# Shaping an antibody Fv against an ACT domain protein

The target was an ACT domain-containing protein from Aestuariispira, possibly a single domain of it. The binding site lay mainly across its beta strands, with neighbouring loops and part of a helix at the margins.

Target sequence: MACFSVHAKSDPGSLPRVLEPFAKRGLVPAQVHVTRDRDDNGLLQIDLQMADMDLDTATTIGRSLNQIFGIQSVLVSEKVTG

Starting Fv: VH: QVQLQESGPGLVAPSQSLSITCTVSGFSLTRKSVNWVRQPPGKGLEWLGMIFTIGNTGYNSALKSRLSISKDNSKSQVFLKMNSLHTDDTARYYCARSKVHAMDYWGQGTTLTVSS VL: DIVLTQSPASLSASVGETVTITCRASGNLRKRLAWYQQKQGKSPQLLVYYADKLFDGVPSRFSGSGSGTQYSLKINSLQPEDFGSYYCQHYAQSPLTFGGGTKLEIK

Modelled complex:
Amino acid sequence: MACFSVHAKSDPGSLPRVLEPFAKRGLVPAQVHVTRDRDDNGLLQIDLQMADMDLDTATTIGRSLNQIFGIQSVLVSEKVTG
Amino acid sequence: QVQLQESGPGLVAPSQSLSITCTVSGFSLTRKSVNWVRQPPGKGLEWLGMIFTIGNTGYNSALKSRLSISKDNSKSQVFLKMNSLHTDDTARYYCARSKVHAMDYWGQGTTLTVSS
Amino acid sequence: DIVLTQSPASLSASVGETVTITCRASGNLRKRLAWYQQKQGKSPQLLVYYADKLFDGVPSRFSGSGSGTQYSLKINSLQPEDFGSYYCQHYAQSPLTFGGGTKLEIK
């Protein structure tokens, strides 16, 4: 399972902008978790999980997300499914 | 008040395994990621890996085959395991909380000595 | 992996001087860079993140700058408590890496 850890400005457009690259590829995330950062309310934390996605594809999408306006950090990783 | 505290065995023989626990307070492991970083005596900082809020992990490329990071959210604990220890794994081991993937709060560190 | 090269490796300066430490990256970081201070025998402390955002409680004499592959930490009017080691660290991609450090010593 490929995971995306995204930190963005707390702006109404940030979540739609993060989701758009997945939608353009016809991809539906297995889970999306969105929270406001309690310590910095100008930050939005978005965690996405993708089923059946290889790491190379996830890395390519992660680089694309890092170029989006308002995105401050994107890290891509894997979750071992038990 | 955000706090992290590492606890480990102190002294371990080569070829054995290391297990270090990071106990956190003042924040939830469901909302913040945690990093592991080590520092050999007199040397710089080396990132070992991290565990994200949803349980996925990332590792230092050179150490990946020997590392395992896990957590127990309900106990507010993060665990570092390292196998096949060498004397050059002697270092101070830190856990640190993420802020936008920088590291805003650090534990005091725990020293591991790998010696025959 | 992205490699961070800090310079200088060590630096001597007097209280009241202004110093600049640099961090060069092997790839574009897009400002995903943090700076840490580590005093002798203590844990590292975050100074700056996102290249130029000062962490809460850090004195304003510290400032970060840079973009792309070139970043700097500037310390104005050095104080006795500023001597120690400084590290840059990127979070542009996994794995995260630290620079080799800069030791700032009293002249």
């Amino acid at each position: 399972m490929a995971c995306f850890s995204v930190h963005a400005k707390s702006d109404p457009g940030s979540l739609p902008r993060v989701l758009e690259p997945f939608a353009k590829r016809g991809l539906v995330p297995a889970q999306v978790h969105v929270t406001r950062d309690r310590d910095d309310n100008g930050l939005l934390q978005i965690d996405l999980q993708m089923a059946d996605m290889d790491l190379d594809t996830a890395t390519t999408i992660g680089r694309s997300l890092n170029q989006i306006f308002g995105i401050q950090s994107v890290l891509v990783s894997e979750k071992v499914t038990g | 008040q955000v706090q992290l505290q590492e606890s480990g065995p102190g002294l371990v023989a080569p070829s054995q395994s290391l297990s270090i626990t990071c106990t956190v307070s003042g924040f939830s492991l469901t909302r913040k990621s945690v990093n592991w970083v080590r520092q050999p005596p007199g040397k710089g900082l080396e990132w070992l890996g991290m565990i994200f809020t949803i349980g996925n992990t990332g590792y230092n490329s050179a150490l990946k085959s020997r590392l395992s990071i896990s957590k127990d959210n309900s106990k507010s604990q993060v665990f570092l395991k390292m196998n096949s220890l060498h004397t050059d794994d002697t270092a101070r081991y830190y856990c640190a909380r993420s802020k936008v993937h920088a590291m805003d709060y650090w534990g005091q560190g725990t020293t591991l000595t790998v010696s025959s | 992996d992205i490699v961070l090269t800090q310079s200088p490796a060590s630096l001597s300066a007097s209280v009241g001087e202004t110093v600049t430490i640099t961090c060069r990256a092997s790839g574009n970081l897009r400002k995903r860079l943090a700076w840490y201070q580590q005093k002798q025998g203590k844990s590292p402390q975050l100074l700056v993140y996102y290249a130029d955002k000062l962490f809460d409680g850090v004195p304003s004499r510290f400032s970060g700058s840079g973009s792309g592959t070139q970043y700097s930490l500037k310390i104005n009017s050095l104080q006795p408590e500023d001597f120690g080691s400084y590290y840059c660290q990127h979070y542009a991609q996994s794995p995260l890496t630290f620079g080799g450090g800069t030791k700032l010593e009293i002249k």

The prefixes H: and L: mark the binder's heavy and light chains, and unprefixed residues belong to the target. Numbering is sequential along each chain. All structures and binding outcomes were computed, not measured.

## L:Y91->A

L:Y91, in CDR-L3, rested against S73. Compared with the starting design, the alanine mutant was predicted to bind far more weakly.

Alanine only grazed L75, and H:H101 lost its contacts with S5 and H7. The tyrosine may therefore have helped position the heavy-chain loop as well as touching the target.

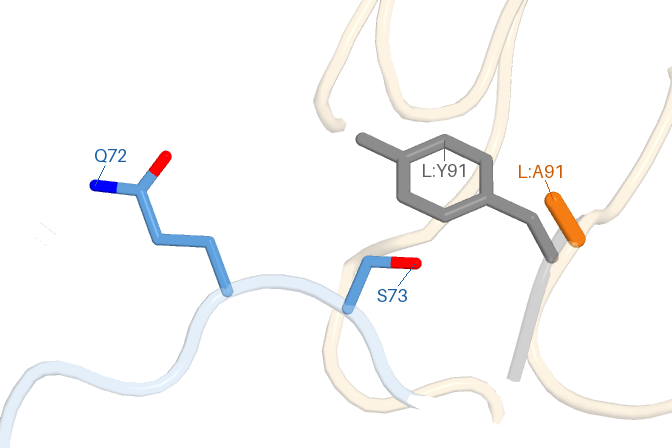
L:Y91->A near Q72 and S73, with the old side chain in gray, the new one in orange and target residues in blue. Only one of the repeated predictions is pictured each time, with dashes for its possible hydrogen bonds; the text goes by what most predictions agree on, which may be fewer bonds.

## L:Y49->R

The framework residue L:Y49 made only glancing contact with D40. With arginine there, predicted affinity stayed about level with the start.

Arginine formed a hydrogen bond to Q72, while H:F52 lost contact with S77. A new polar bond may barely repay the cost of displacing water. The substitution was not kept.

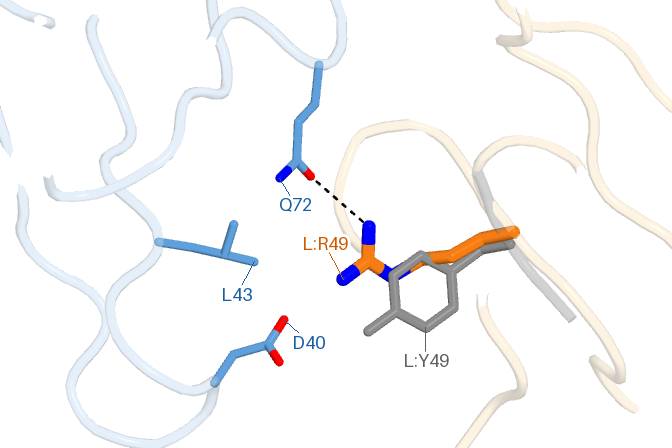
L:Y49->R beside D40, L43 and Q72.

## L:R32->W and L:Y50->S

L:R32, in CDR-L1, hydrogen-bonded to the N66 side chain and the backbones of N66, I71 and Q72. L:Y50 lay against Q72. In the double mutant, the modelled interaction was greatly weakened.

No reliable pose emerged. Tryptophan could hardly reproduce arginine's fan of hydrogen bonds, but the loss of the tyrosine ring may also have mattered.

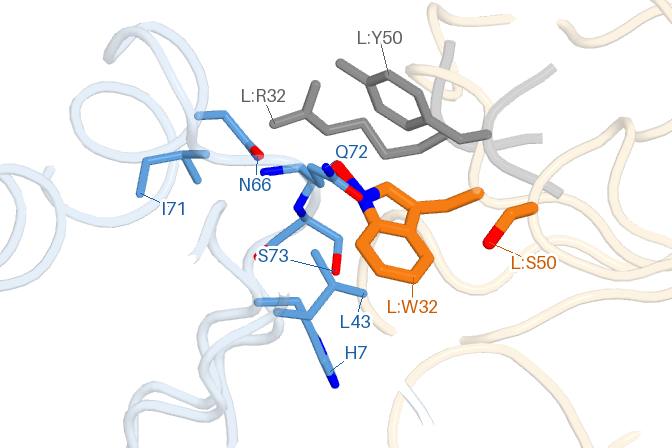
L:R32->W and L:Y50->S, with target residues including N66, I71 and Q72.

## L:Q93->M and L:L96->Y

Both CDR-L3 residues met L75, L:Q93 marginally and L:L96 through direct packing. Bearing these substitutions, the binder was expected to hold the target much less strongly.

The complex could not be modelled with confidence. Tyrosine may have crowded L75, although neither substitution was tested alone.

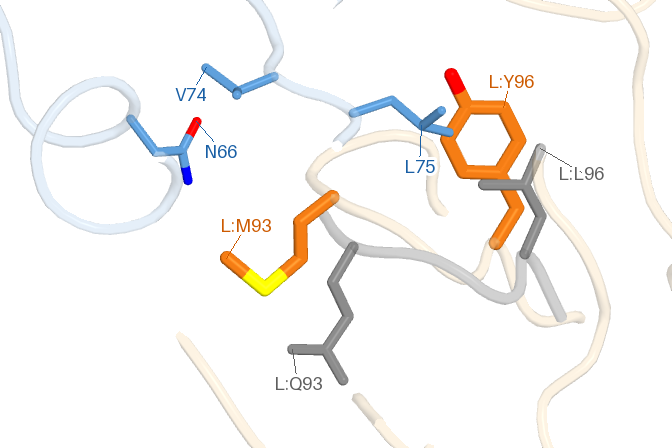
L:Q93->M and L:L96->Y near N66, V74 and L75.

## H:N56->L

H:N56, in CDR-H2, touched C3 and K79 and hydrogen-bonded to S77. The computed verdict on leucine was that it strongly destabilized binding.

Leucine contacted C3 and Q49 but could not make the S77 bond, and the backbone bond from H:I54 to K79 also vanished. Asparagine probably helped align the loop with this strand.

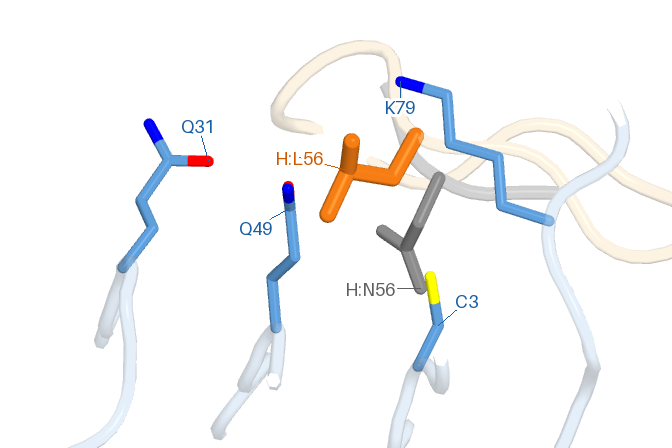
H:N56->L near C3, Q31, Q49 and K79, with the old binder overlaid on the new pose.

## L:R32->K

This substitution kept the positive charge of L:R32, which bonded to N66, I71 and Q72. With lysine in place, the prediction was that the binder plausibly bound worse.

Lysine still lay against N66, Q72 and S73 but made none of the hydrogen bonds, and L:Y50 slipped off Q72. The site appeared to need arginine's multiple donors more than charge alone.

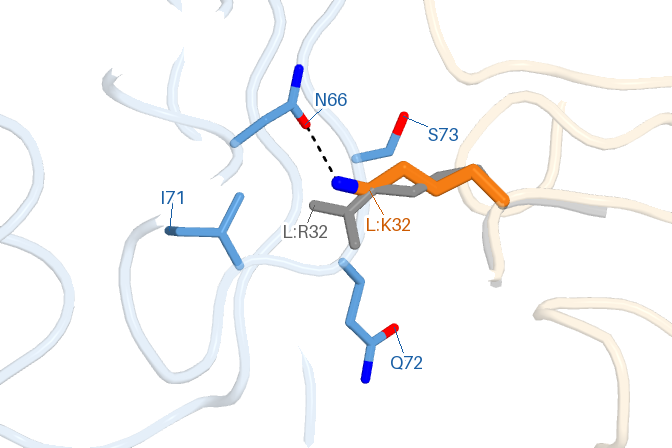
L:R32->K among N66, I71, Q72 and S73.

## H:T53->L and H:T57->A

In CDR-H2, H:T53 hydrogen-bonded to D47, while H:T57 skimmed S77 and E78. This mutant and the best design so far, still the starting Fv, were predicted to bind about equally.

H:L53 packed against Q45 and D47 and bonded to D47 through its backbone. Elsewhere the loop gained a bond to Q49 but lost those to S77 and K79, so gains and losses may have cancelled. Neither substitution was retained.

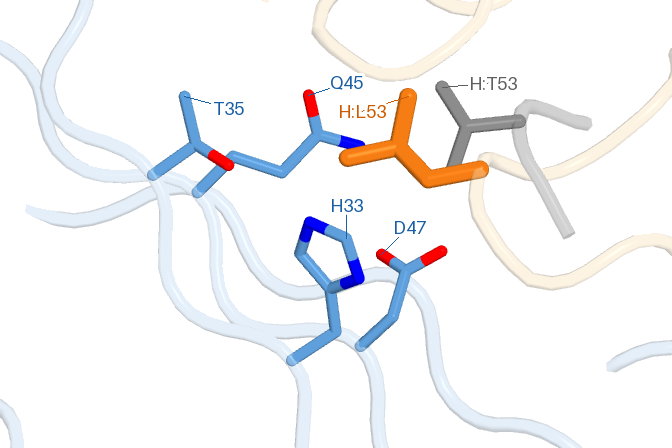
H:T53->L beside H33, T35, Q45 and D47.

## H:V100->Y and L:Y91->R

H:V100, in CDR-H3, sat against H7 and Q72, and L:Y91 against S73. The mutant's predicted affinity sank far below that of the best design so far.

H:Y100 instead met D40 and L43, and L:R91 met L75. H:H101 lost its hold on S5, as it had with L:Y91->A. That parallel hinted at a light-chain effect without excluding one from the bulkier H:Y100.

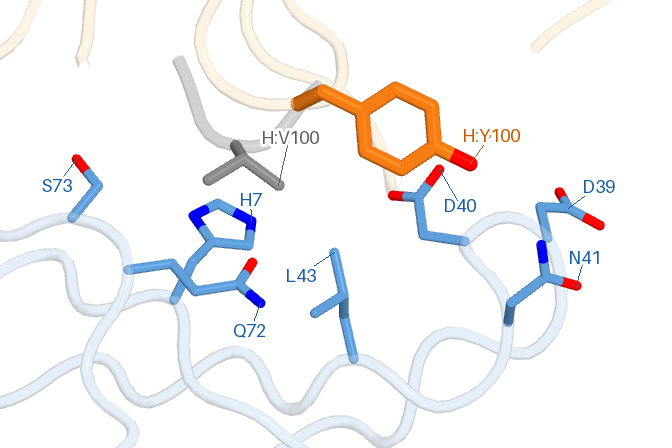
H:V100->Y, with target residues including H7, D40, L43 and Q72.

## H:M50->F and L:L96->F

H:M50 lightly brushed L75, and L:L96 packed against it. With phenylalanine at both positions, the computed interaction was severely weakened.

There was no trustworthy pose to inspect. Two rigid rings may have exceeded the room around L75, despite suiting its hydrophobic character.

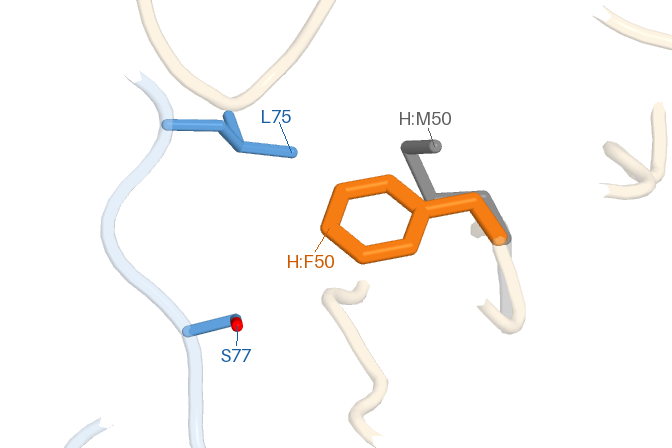
H:M50->F near L75 and S77.

## L:Y91->W

Here a larger aromatic replaced the tyrosine beside S73. Carrying tryptophan, the binder was predicted to bind much less strongly.

The new ring contacted L75, and H:H101 lost S5 and H7. New salt bridges elsewhere did not compensate. All three mutants at this position broke the bond from H:H101 to S5, suggesting that tyrosine's particular shape supported it.

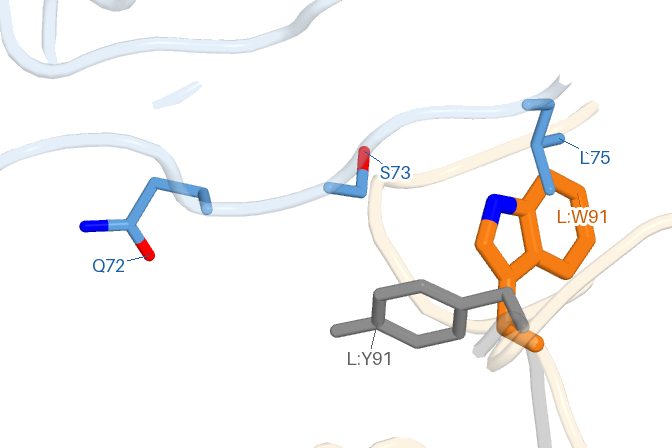
L:Y91->W beside Q72, S73 and L75.

## H:I54->L

H:I54, in CDR-H2, lay against C3, D47 and Q49, with its backbone bonded to K79. The change to leucine was computed to stabilize binding.

Leucine exchanged C3 for H33 and kept the other contacts, while framework H:K64 gained a salt bridge to E78. Moving the side-chain branch outward probably let the loop settle more comfortably. This mutant became the best design so far.

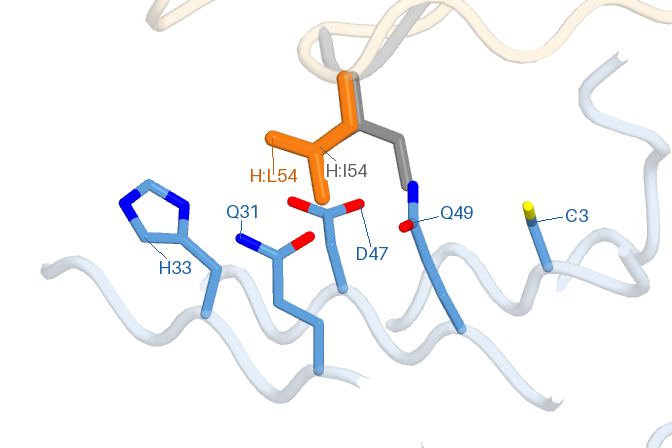
H:I54->L among C3, Q31, H33, D47 and Q49.

## H:F52->N and H:H101->N

H:F52 covered S5, L75 and S77. H:H101 hydrogen-bonded to S5 and S73 and also touched H7 and L75. With both asparagines in place, the model suggested far worse binding.

H:N52 bonded to S5 and H:N101 to S73, but much of the packing over the strands disappeared. Small polar side chains apparently could not replace the surface supplied by the pair of rings.

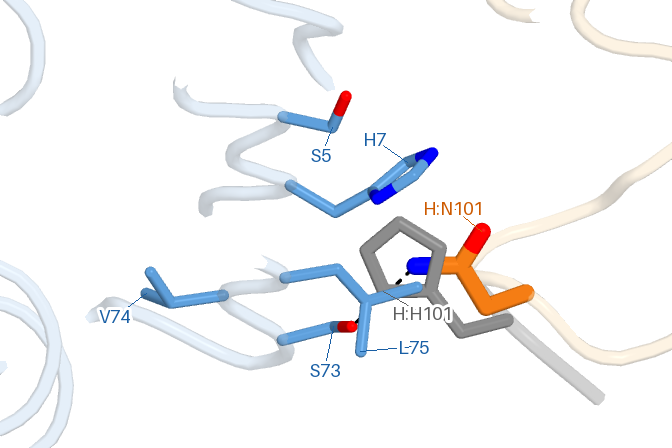
H:H101->N near S5, H7, S73, V74 and L75.

## H:F52->W and H:T57->S

In the best design so far, H:F52 covered S5, L75 and S77, and H:T57 shared a backbone-to-backbone hydrogen bond with E78. Against that design, this mutant was predicted to bind more weakly.

Tryptophan kept the packing and added a bond to S5. However, H:S57 only grazed S77 and E78, and the H:K64 salt bridge was lost. Loosening around E78 may explain the result, and either substitution could have caused it.

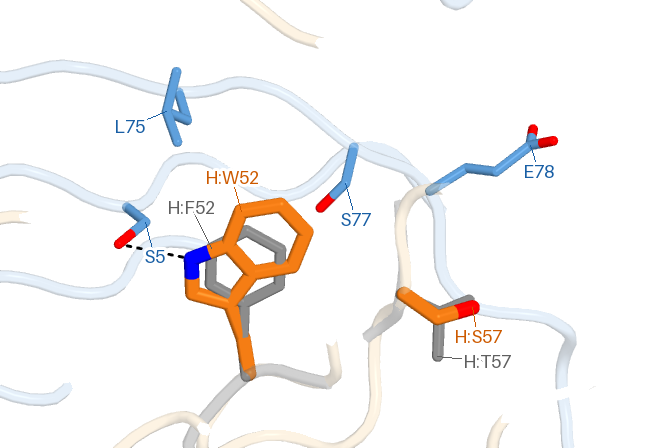
H:F52->W and H:T57->S beside S5, L75, S77 and E78.

## H:T57->N and H:V100->I

H:T57 held the E78 backbone, while H:V100 touched H7 and Q72. The mutant's expected affinity remained roughly level with the best design so far.

Isoleucine added contact with L43 and a backbone bond to H7, but the hydrogen bond and salt bridge to E78 were lost. One loop's gain may have offset the other's loss. The pair was not carried forward.

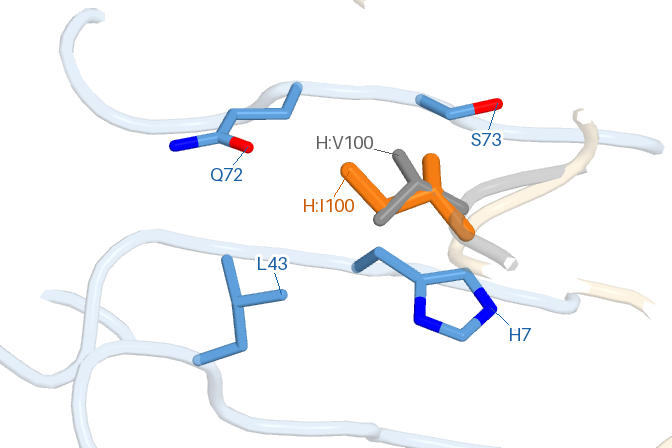
H:V100->I near H7, L43, Q72 and S73.

## H:S33->D and H:T53->R

H:S33, in CDR-H1, had no consistent target contact, and H:T53 hydrogen-bonded to D47. In this mutant, the predicted interaction was strengthened.

Arginine formed a salt bridge with D47 and hydrogen bonds to T35 and the Q45 backbone, whereas aspartate scarcely reached S5 and Q45. Arginine's length and charge seemed well suited to this polar patch, although its contribution was not isolated. Both substitutions joined H:L54 in the best design so far.

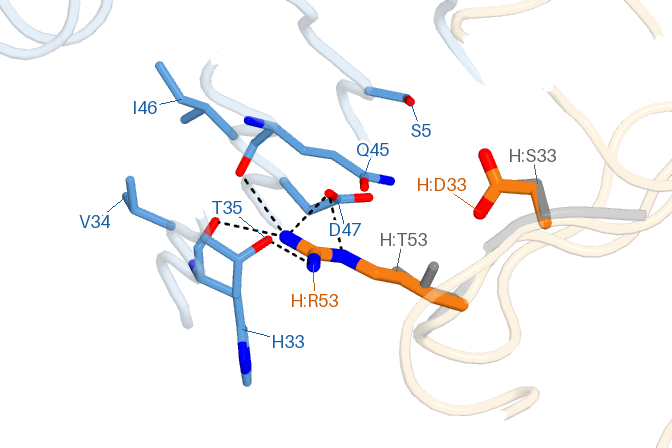
H:S33->D and H:T53->R, with target residues including S5, T35, Q45 and D47.

## H:L54->D

H:L54 now rested on H33 and D47, with its backbone bonded to K79. Bearing aspartate instead, the binder was expected to bind far less strongly.

Aspartate bonded to Q49 but placed a negative charge near D47, and the binder's bonds to S77 and E78 disappeared. Repulsion and lost nonpolar packing probably unsettled the loop.

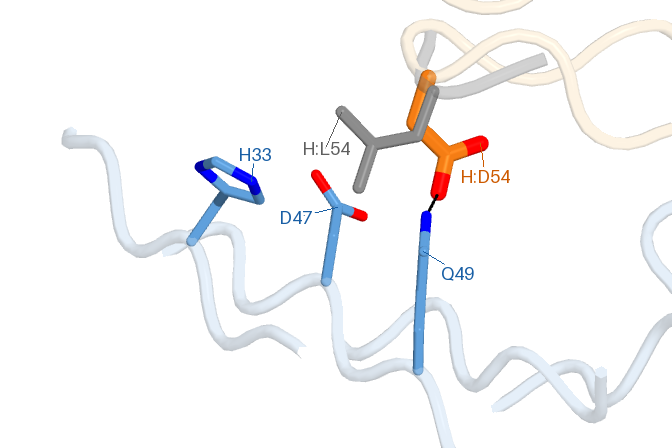
H:L54->D beside H33, D47 and Q49.

## H:H101->L and L:R30->L

H:H101 bridged S5 and S73 with hydrogen bonds while touching H7 and L75, and L:R30 leaned on Q67 in the helix. Together, the two leucines were predicted to destabilize binding.

H:L101 retained packing against S73 and L75 but neither hydrogen bond. L:L30 contacted both N66 and Q67. Losing histidine's polar bonds seemed the likelier cause, though the paired change left this uncertain.

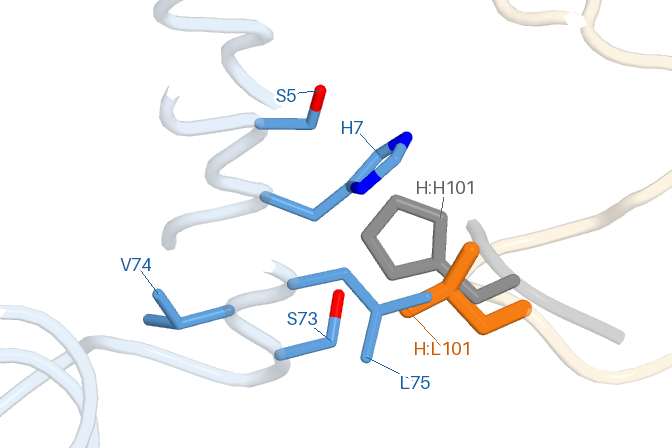
H:H101->L among S5, H7, S73, V74 and L75.

## L:Y50->N

L:Y50, in CDR-L2, lay against Q72. With asparagine in place, the modelled binder plausibly bound about as well as before.

A hydrogen bond to Q72 replaced the ring's packing, suggesting that either kind of contact could serve here. The substitution was not adopted.

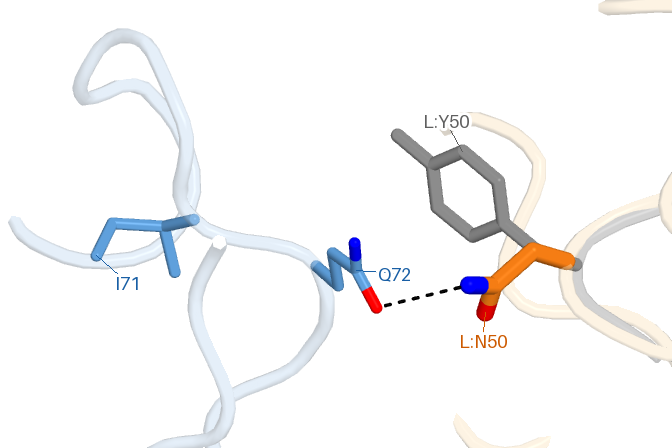
L:Y50->N near I71 and Q72.

## The final design and what the target wanted

The best design overall carried H:S33->D, H:T53->R and H:I54->L. It was predicted to bind far better than the start, with a confidently modelled interface.

Final Fv: VH: QVQLQESGPGLVAPSQSLSITCTVSGFSLTRKDVNWVRQPPGKGLEWLGMIFRLGNTGYNSALKSRLSISKDNSKSQVFLKMNSLHTDDTARYYCARSKVHAMDYWGQGTTLTVSS VL: DIVLTQSPASLSASVGETVTITCRASGNLRKRLAWYQQKQGKSPQLLVYYADKLFDGVPSRFSGSGSGTQYSLKINSLQPEDFGSYYCQHYAQSPLTFGGGTKLEIK

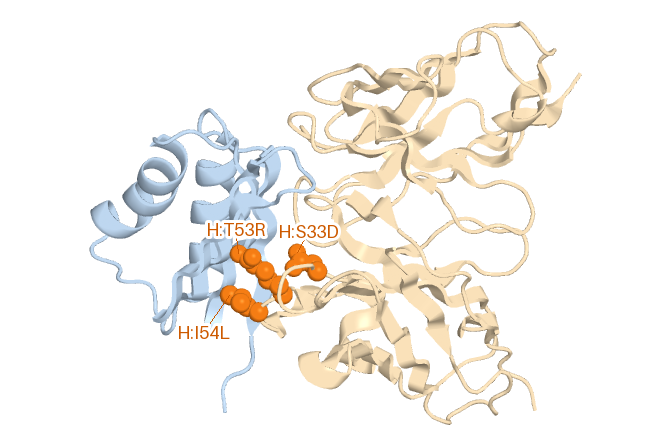
The final complex, with the target in pale blue, the binder in pale orange and the side chains changed from the start as orange spheres.

Over the strand surface around S5, S73 and L75, the predictions favored closely fitted rings: H:F52 for packing, H:H101 for packing and hydrogen bonds, and L:Y91 as their likely support. L:L96 supplied a moderately sized hydrophobic contact.

Near D47, they favored the long, positive H:R53, introduced together with H:D33, and the nonpolar H:L54. The polar H:N56 held S77, while the H:T57 backbone and H:K64 held E78. The basic H:K32, H:R97 and H:K99 matched the acidic stretch of D37, D39 and D40, and L:R32 offered multiple donors to the backbone at N66, I71 and Q72. L:Y49 and L:Y50 each tolerated a polar replacement.

The predictions argued against an acid at H:L54, against replacing L:Y91, and against giving up the hydrogen bonds of L:R32 or H:N56. With less certainty, because the substitutions came in pairs, they also discouraged replacing H:F52 or H:H101 and adding aromatic bulk around L75.